The target is a putative quinol monooxygenase from Cyanophyceae.

Target sequence: MSQQSLFVFACITPKSEHFEDALSAVESIIERTRAEAGCQNFSLYQALDRSCFYLFEEWITQEALNTHYEKPYTKAIFEKYKTWLACPPEIRKMNAVKG

Starting nanobody, numbered sequentially along the chain: EVQLVESGGGLVQTGDSLRLSCAASGSTDGIVSMAWFRQAPGKQRELVARVLPTGGTYYADFAKVRFTISRDTAKQTVYLQMSSLRPEDTAVYYCAVFKDLERYWGQGTQVTVSS

Structure prediction before any mutation:
């Protein structure tokens, strides 16, 4: 049977002077995001050399992910990211291989 | 707004310990992280350590053996215990908090480590 969950991997590369700001912004929404309907995982990881940070996410449906993107707190972060990031976020949608 | 007051800096000898403290006052609701940064002469400001509301900590590589960050949520105060101080630790140490997608800074406290 195929997996129903949608997985997301994101790589966020801030400008060096904004690394802590960009990271802190995601940290500020972890609990709220995990409490959203349909959020199964929302995990933040930092590259050991601090060149970037990563999100690993699991959502029950595409609609749940779309709802997350429309949250005011998510939109506020994307607005700040327009000036904080060195390049656009790399966002990959994925399915579990076993399903 | 939020105001930050650092204390505990000073002139010490190589091998000494110091404890820095930073009290946050004013609009302290919604503080996500409290942190210590430092800036040596001619260098960029760099993170020393941070602590999350949940107690999670992160340390820069130069700090993770010798420094300890802690937070007293009731007093809205963050501490940096520094041990085995070296001349390269000489810097202005800044307290910082992250709130409402902005970072707020204290005035800084000088730490000078002589040989």
């Amino acid at each position: 049977m195929s997996q129903q969950s949608l997985f997301v991997f994101a790589c966020i590369t801030p400008k060096s002077e904004h690394f802590e700001d960009a990271l802190s912004a995601v940290e500020s929404i972890i609990e709220r995001t995990r409490a959203e309907a349909g959020c199964q995982n929302f995990s933040l990881y930092q590259a050991l050399d601090r060149s970037c940070f990563y999100l690993f996410e699991e959502w029950i449906t595409q609609e749940a992910l779309n709802t997350h993107y429309e949250k005011p707190y998510t939109k506020a972060i994307f607005e700040k990211y327009k000036t904080w990031l060195a390049c656009p976020p790399e966002i990959r949608k994925m399915n579990a291989v076993k399903g | 707004e939020v105001q930050l007051v650092e204390s505990g800096g000073g002139l010490v000898q190589t091998g000494d310990s110091l404890r820095l403290s930073c009290a946050a006052s004013g609009s302290t609701d919604g503080i996500v992280s409290m942190a210590w940064f430092r800036q040596a002469p001619g260098k960029q400001r760099e993170l020393v350590a941070r602590v999350l509301p949940t107690g999670g900590t992160y340390y820069a590589d130069f700090a993770k053996v010798r420094f300890t960050i802690s937070r007293d949520t009731a007093k809205q105060t963050v501490y940096l215990q520094m041990s085995s101080l070296r001349p390269e630790d000489t810097a202005v140490y800044y307290c910082a908090v992250f709130k409402d997608l902005e970072r707020y800074w204290g005035q800084g406290t000088q730490v000078t480590v002589s040989s």

Nothing here was measured at the bench: the structures and all effects on binding are a model's predictions.

The first mutant is R103P, in the nanobody's CDR3. The arginine forms a salt bridge with the target's D21, hydrogen-bonds to S24 and the backbone of E20, and lies against E20. Predicted binding is sharply reduced, and the model finds no reliable placement for the binder. Proline offers neither charge nor a hydrogen-bond donor, and may also distort the loop.

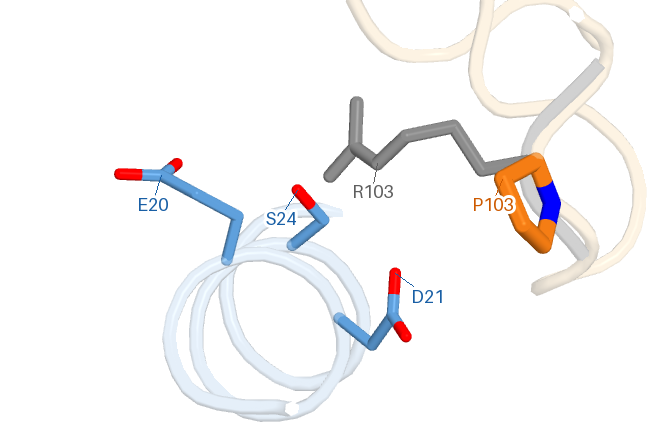
R103P, overlaid on the earlier pose, by target E20, D21 and S24, with the old side chain gray, the new one orange and target residues blue. Here and below, any dashes link polar atoms that lie close in one sampled model; only those that persist from model to model count as bonds in the text.

R50L changes a CDR2 arginine that rests against the target's helical E27 and pairs with its charge. The mutant comes out far behind the starting design in the prediction, with an uncertain pose. Leucine keeps some greasy bulk but probably leaves the glutamate without a partner.

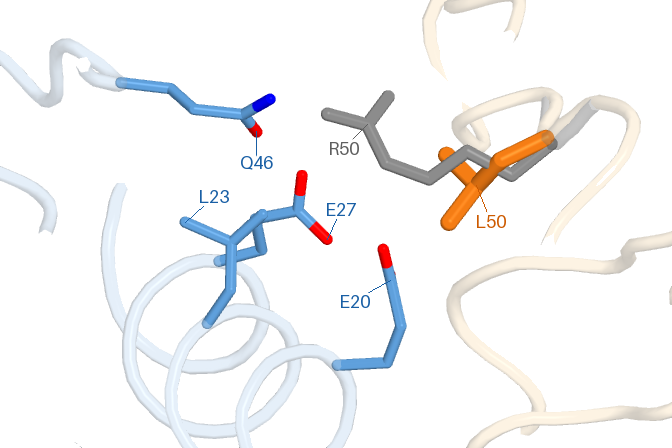
R50L, overlaid on the earlier pose, near target E20, L23, E27 and Q46.

R50Y puts an aromatic ring in place of that same partner of target E27. The calculation strongly disfavors it and settles on no clear docking. Tyrosine can donate a hydrogen bond, but that seems a poor substitute for a positive charge.

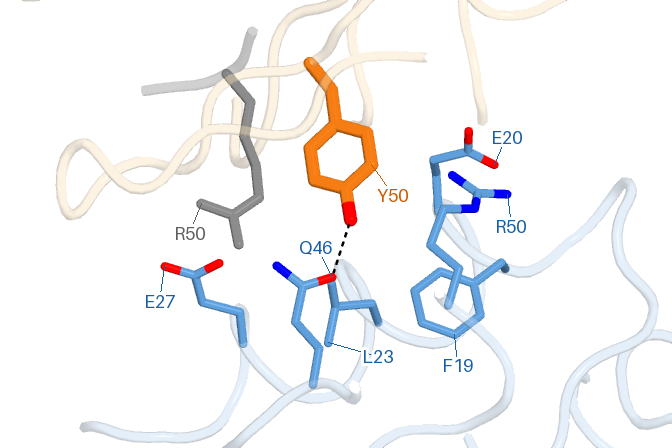
R50Y with the target's F19, E20, L23, E27, Q46 and R50.

R50I swaps the arginine facing target E27 for a branched hydrocarbon. This is a much poorer predicted binder, again without a dependable pose. Three differently shaped neutral residues fare alike, suggesting that arginine's charge and reach matter here.

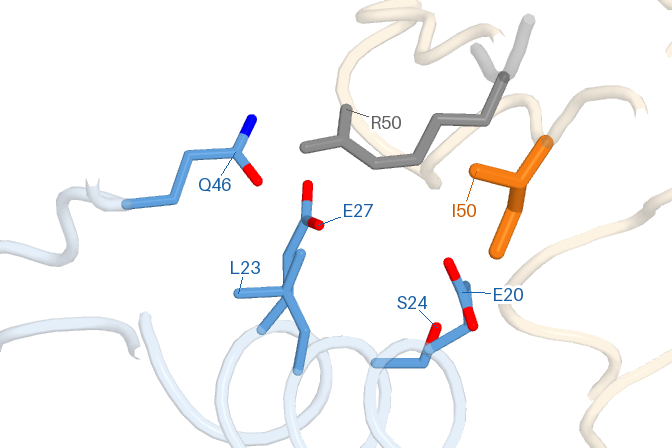
R50I among target E20, L23, S24, E27 and Q46.

L101M alters a CDR3 leucine nestled against the target's A25, A76 and K80. It comes out behind in the prediction. Methionine keeps A25 and K80 and touches I77 instead of A76. The flexible chain may fit this patch between helices less snugly than leucine's forked tip.

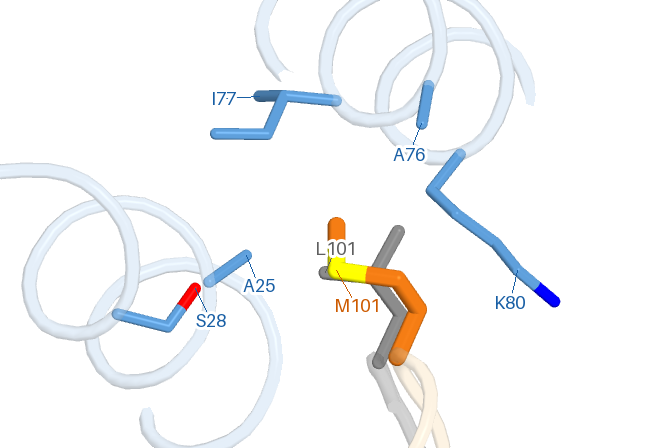
L101M beside target A25, S28, A76, I77 and K80.

R50L+L52Y changes two CDR2 residues that both touch target E27. Predicted binding drops steeply, and the complex is poorly defined. R50L alone already did as much, so we learn little about the tyrosine.

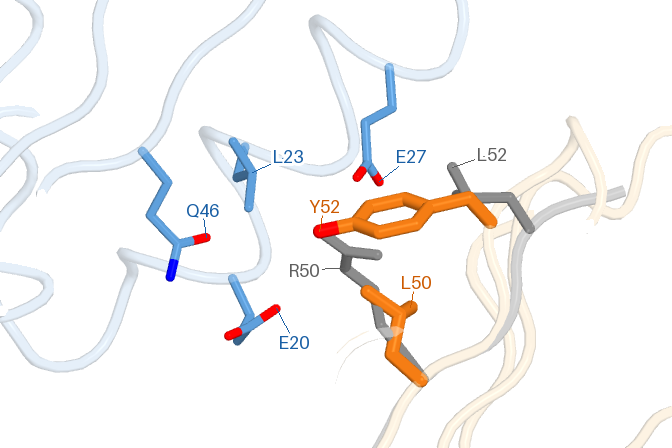
R50L+L52Y, overlaid on the earlier pose, near target E20, L23, E27 and Q46.

V32I+E102M combines a CDR1 position touching target S28 with a CDR3 position salt-bridged to target K80. The pair is heavily disfavored by the calculation, which cannot place the binder with confidence. Crowding at S28 or loss of the charge pair could be responsible; this mutant cannot separate them.

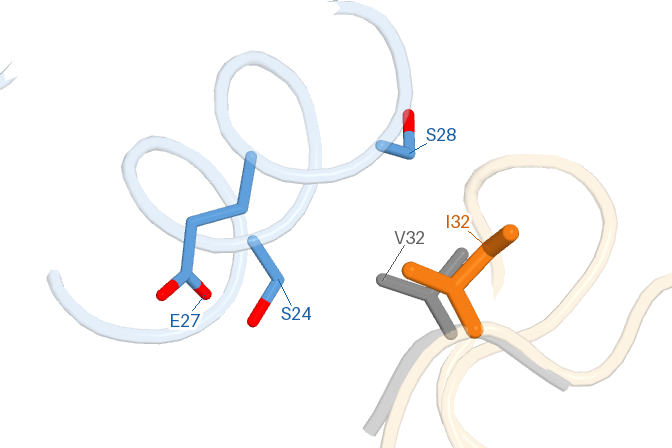
V32I next to target S24, E27 and S28.

S33I replaces a small CDR1 serine that only grazes target S24. The mutant is a better predicted binder and becomes the running best. Isoleucine sits against both S24 and E27, probably filling space that serine left empty. Even polar helix residues have carbon atoms for a hydrophobic side chain to lean on.

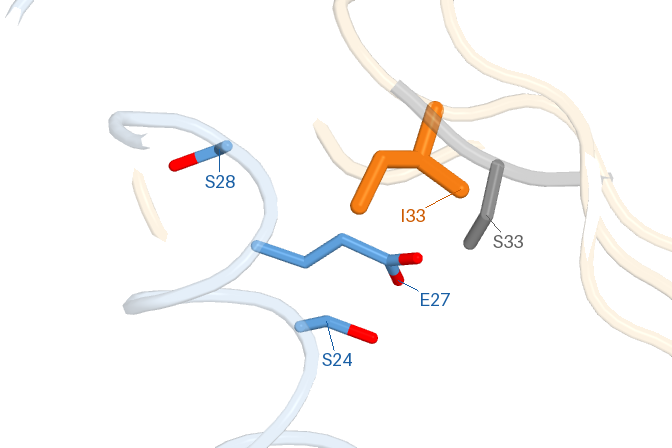
S33I against target S24, E27 and S28.

With I33 carried forward, L52R+L101F changes the binder's leucine at target E27 and the one that now touches A25, A76, I77 and K80. It lands far behind the running best in the prediction, with no trustworthy pose. Arginine might suit a glutamate, while phenylalanine might overfill its patch, but neither effect is isolated.

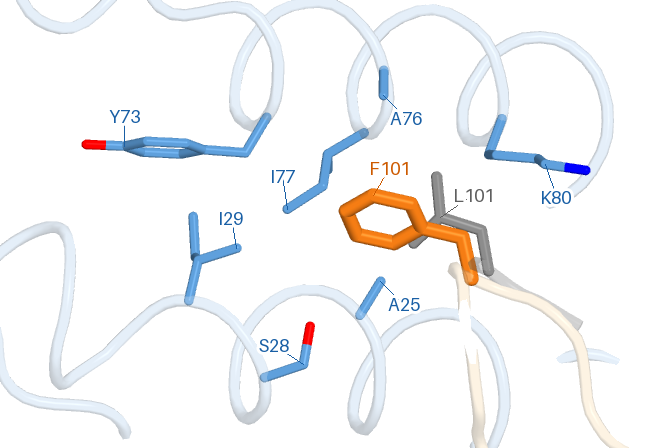
L101F amid target A25, S28, I29, Y73, A76, I77 and K80.

F98Y adds a hydroxyl to the CDR3 ring lying across target D21, S24 and A25. Predicted binding is greatly reduced, and the docking becomes uncertain. A ring pressed against a helix may have no room for the extra oxygen, or no partner to repay the cost of burying it.

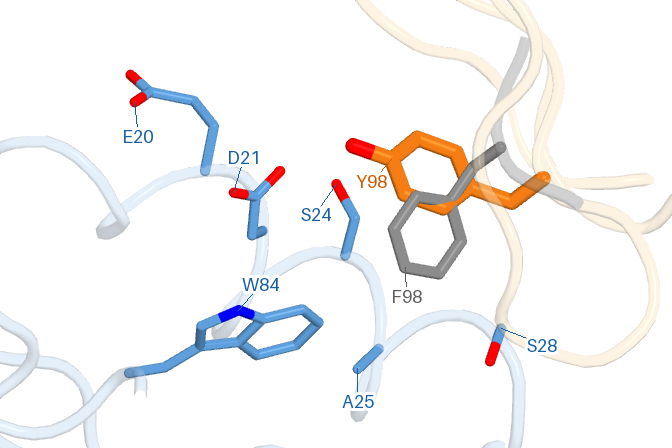
F98Y with target E20, D21, S24, A25, S28 and W84.

I33V+E102T trims the isoleucine touching target S24 and E27 and replaces a glutamate that by now only brushes target K80. The mutant comes out ahead in the prediction, so both edits enter the running best. V33 keeps both contacts, while T102 makes no lasting one. Elsewhere, the binder's R50 gains a salt bridge with target E20, a contact with L23 and a hydrogen bond to Q46. That better-anchored arginine may explain the gain, though neither edit can claim it alone.

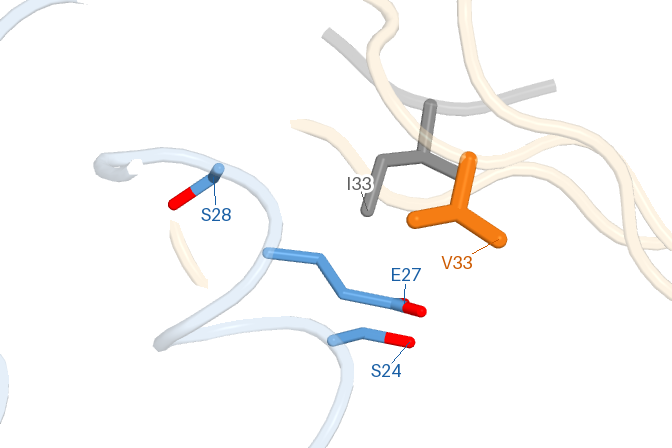
I33V facing target S24, E27 and S28.

L52S+L101S shrinks two binder leucines, one on target E27 and the other on A25, A76, I77 and K80. The calculation disfavors it by a wide margin and leaves the pose unresolved. Serines probably sacrifice too much hydrophobic contact, at one site or both.

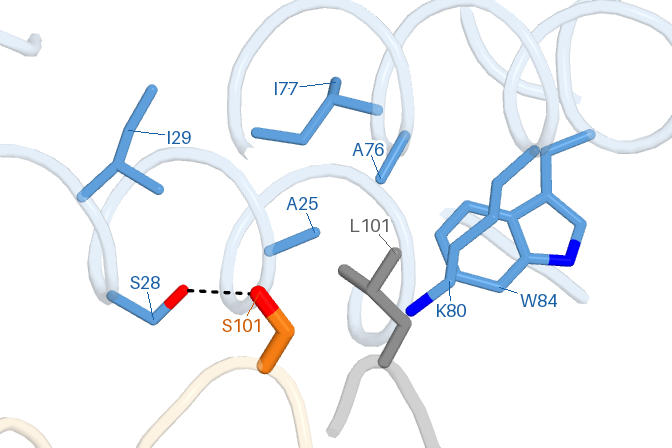
L101S near target A25, S28, I29, A76, I77, K80 and W84.

F98Y returns on the new running best, where the ring touches target W84 as well as D21, S24 and A25. It is once more a far poorer predicted binder with no firm placement. The same result on two backgrounds points to the hydroxyl itself.

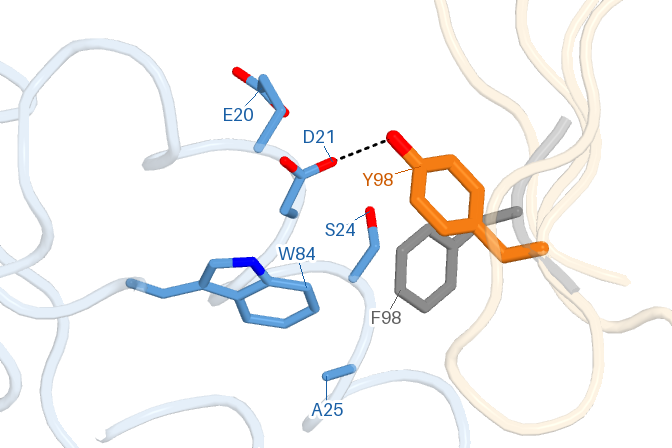
F98Y beside target E20, D21, S24, A25 and W84.

F98E exchanges that ring, and its contacts from target D21 to W84, for an acid. Predicted binding falls drastically, and no convincing complex emerges. Glutamate loses the flat nonpolar face and would likely be repelled by target E20 and D21.

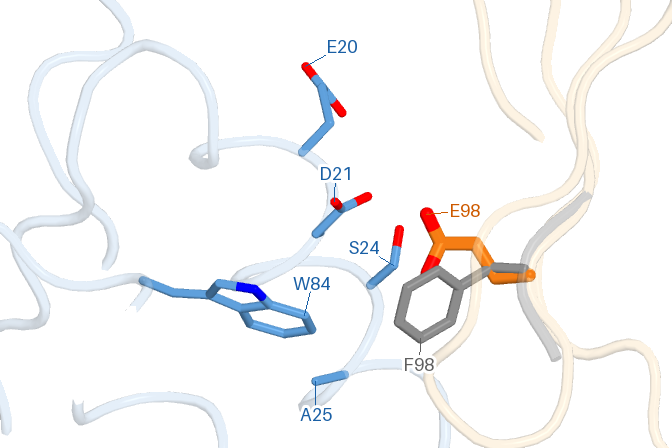
F98E, overlaid on the earlier pose, by target E20, D21, S24, A25 and W84.

R103M replaces the arginine tied to target E20, D21 and S24 with a long neutral chain. The mutant trails the running best badly in the prediction and has no settled pose. Methionine is gentler on a backbone than proline, so the missing polar head now looks like the common cause.

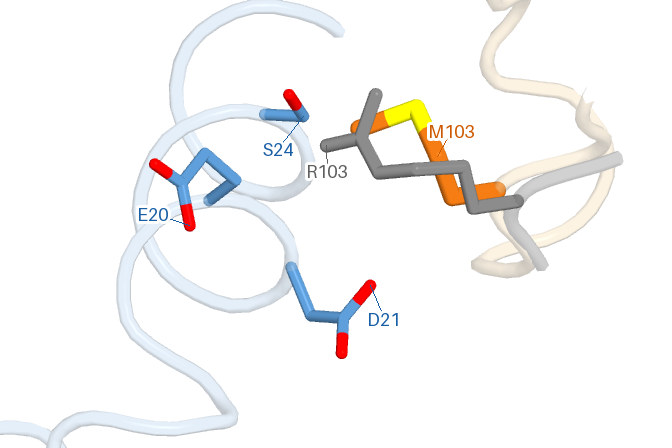
R103M near target E20, D21 and S24.

V32R lengthens and charges the CDR1 residue touching target S28. It is strongly disfavored by the calculation. Yet the arginine keeps S28 and adds a salt bridge to target E31, so the contacts do not explain the loss. A new charge pair is no guarantee of a better prediction.

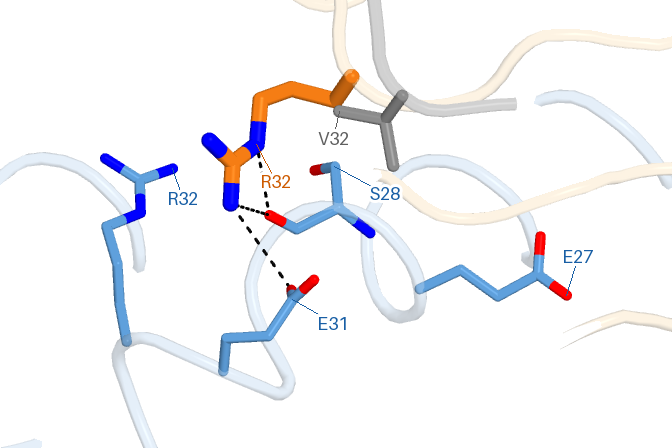
V32R with the target's E27, S28, E31 and R32.

L52I+R103K makes two conservative swaps, at the leucine on target E27 and the arginine bonded to E20, D21 and S24. Predicted binding is much reduced, with the pose in doubt. Lysine keeps the charge but lacks arginine's broad fan of hydrogen-bond donors, which could matter, although the isoleucine may share the blame.

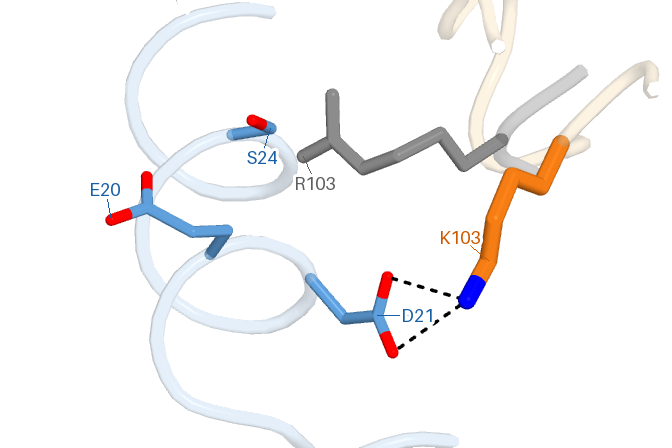
R103K alongside target E20, D21 and S24.

L101V shortens the leucine that meets target A25, A76, I77 and K80. It comes out far behind in the prediction, and the binder has no assured position. Valine probably cannot reach across the patch. Taken with methionine, this suggests that shape counts as well as greasiness.

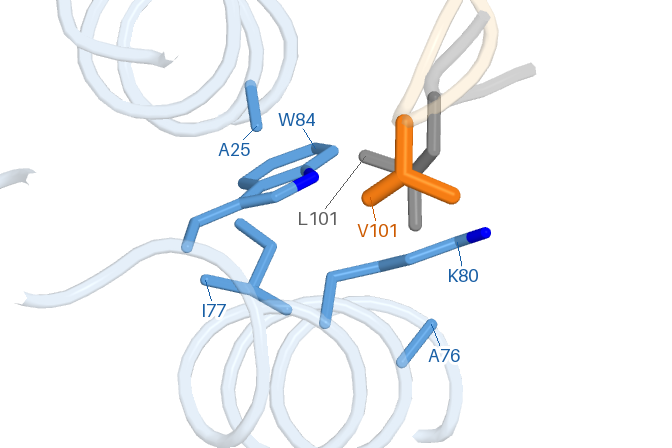
L101V by target A25, A76, I77, K80 and W84.

D100F changes a CDR3 aspartate that has no consistent contact with the target. Predicted binding is improved, making this the running best. The pose shifts, and F100 lies against target A25, S28, I29, Y73 and I77, with a backbone-to-backbone hydrogen bond to A25 and another backbone hydrogen bond involving S28. The binder's V32 moves from S28 to S24 and E27, V33 moves from S24 to E20, and framework F37 loses E20. Burying a ring on this largely nonpolar surface probably outweighs the contacts given up.

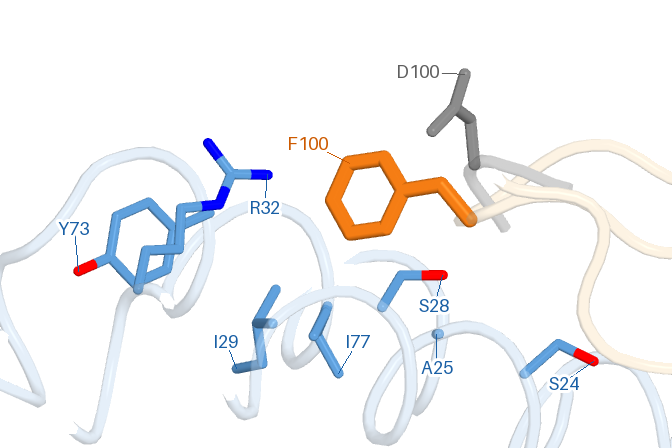
D100F, with the old binder overlaid on the new pose, among target S24, A25, S28, I29, R32, Y73 and I77.

The best design overall carries S33V+D100F+E102T relative to the start. It is a far better predicted binder, with a confidently modelled interface.

Final sequence: EVQLVESGGGLVQTGDSLRLSCAASGSTDGIVVMAWFRQAPGKQRELVARVLPTGGTYYADFAKVRFTISRDTAKQTVYLQMSSLRPEDTAVYYCAVFKFLTRYWGQGTQVTVSS

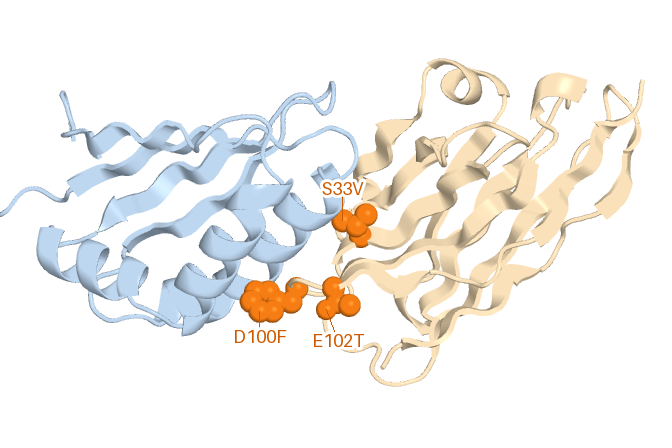
The whole final complex, with the target pale blue, the binder pale orange and side chains that differ from the start as orange spheres.

The predictions favor a binder that serves two kinds of surface. The first is the mostly hydrophobic patch around target A25, I29, Y73, A76, I77 and W84. It suits an aromatic ring at binder position 100 and leucine at 101, where both methionine and valine do worse. Next to it, position 98 favors plain phenylalanine, which ends up against target E20 and D21.

The second is the target's acidic stretch, where the predictions favor arginine at binder positions 50 and 103. In the final model, the binder's R50 pairs with E20 and hydrogen-bonds to Q46, despite lying near the like-charged target R50. R103 pairs with D21 and bonds to the backbone of E17. Compact hydrophobic residues at binder positions 32 and 33 rest along the helix from E20 to E27, and position 102 needs no salt bridge. The binder's L47 and Y58 meet the target's loop around D49 and R50 but were never varied, and L52 was never changed alone.

The calculations argue against neutralizing either arginine, adding a hydroxyl or acid at binder position 98, shrinking 101 or putting arginine at 32, though all of these were tried before the pose shifted. The predicted gains come from mutants that keep those anchors and change residues that were making little or no contact.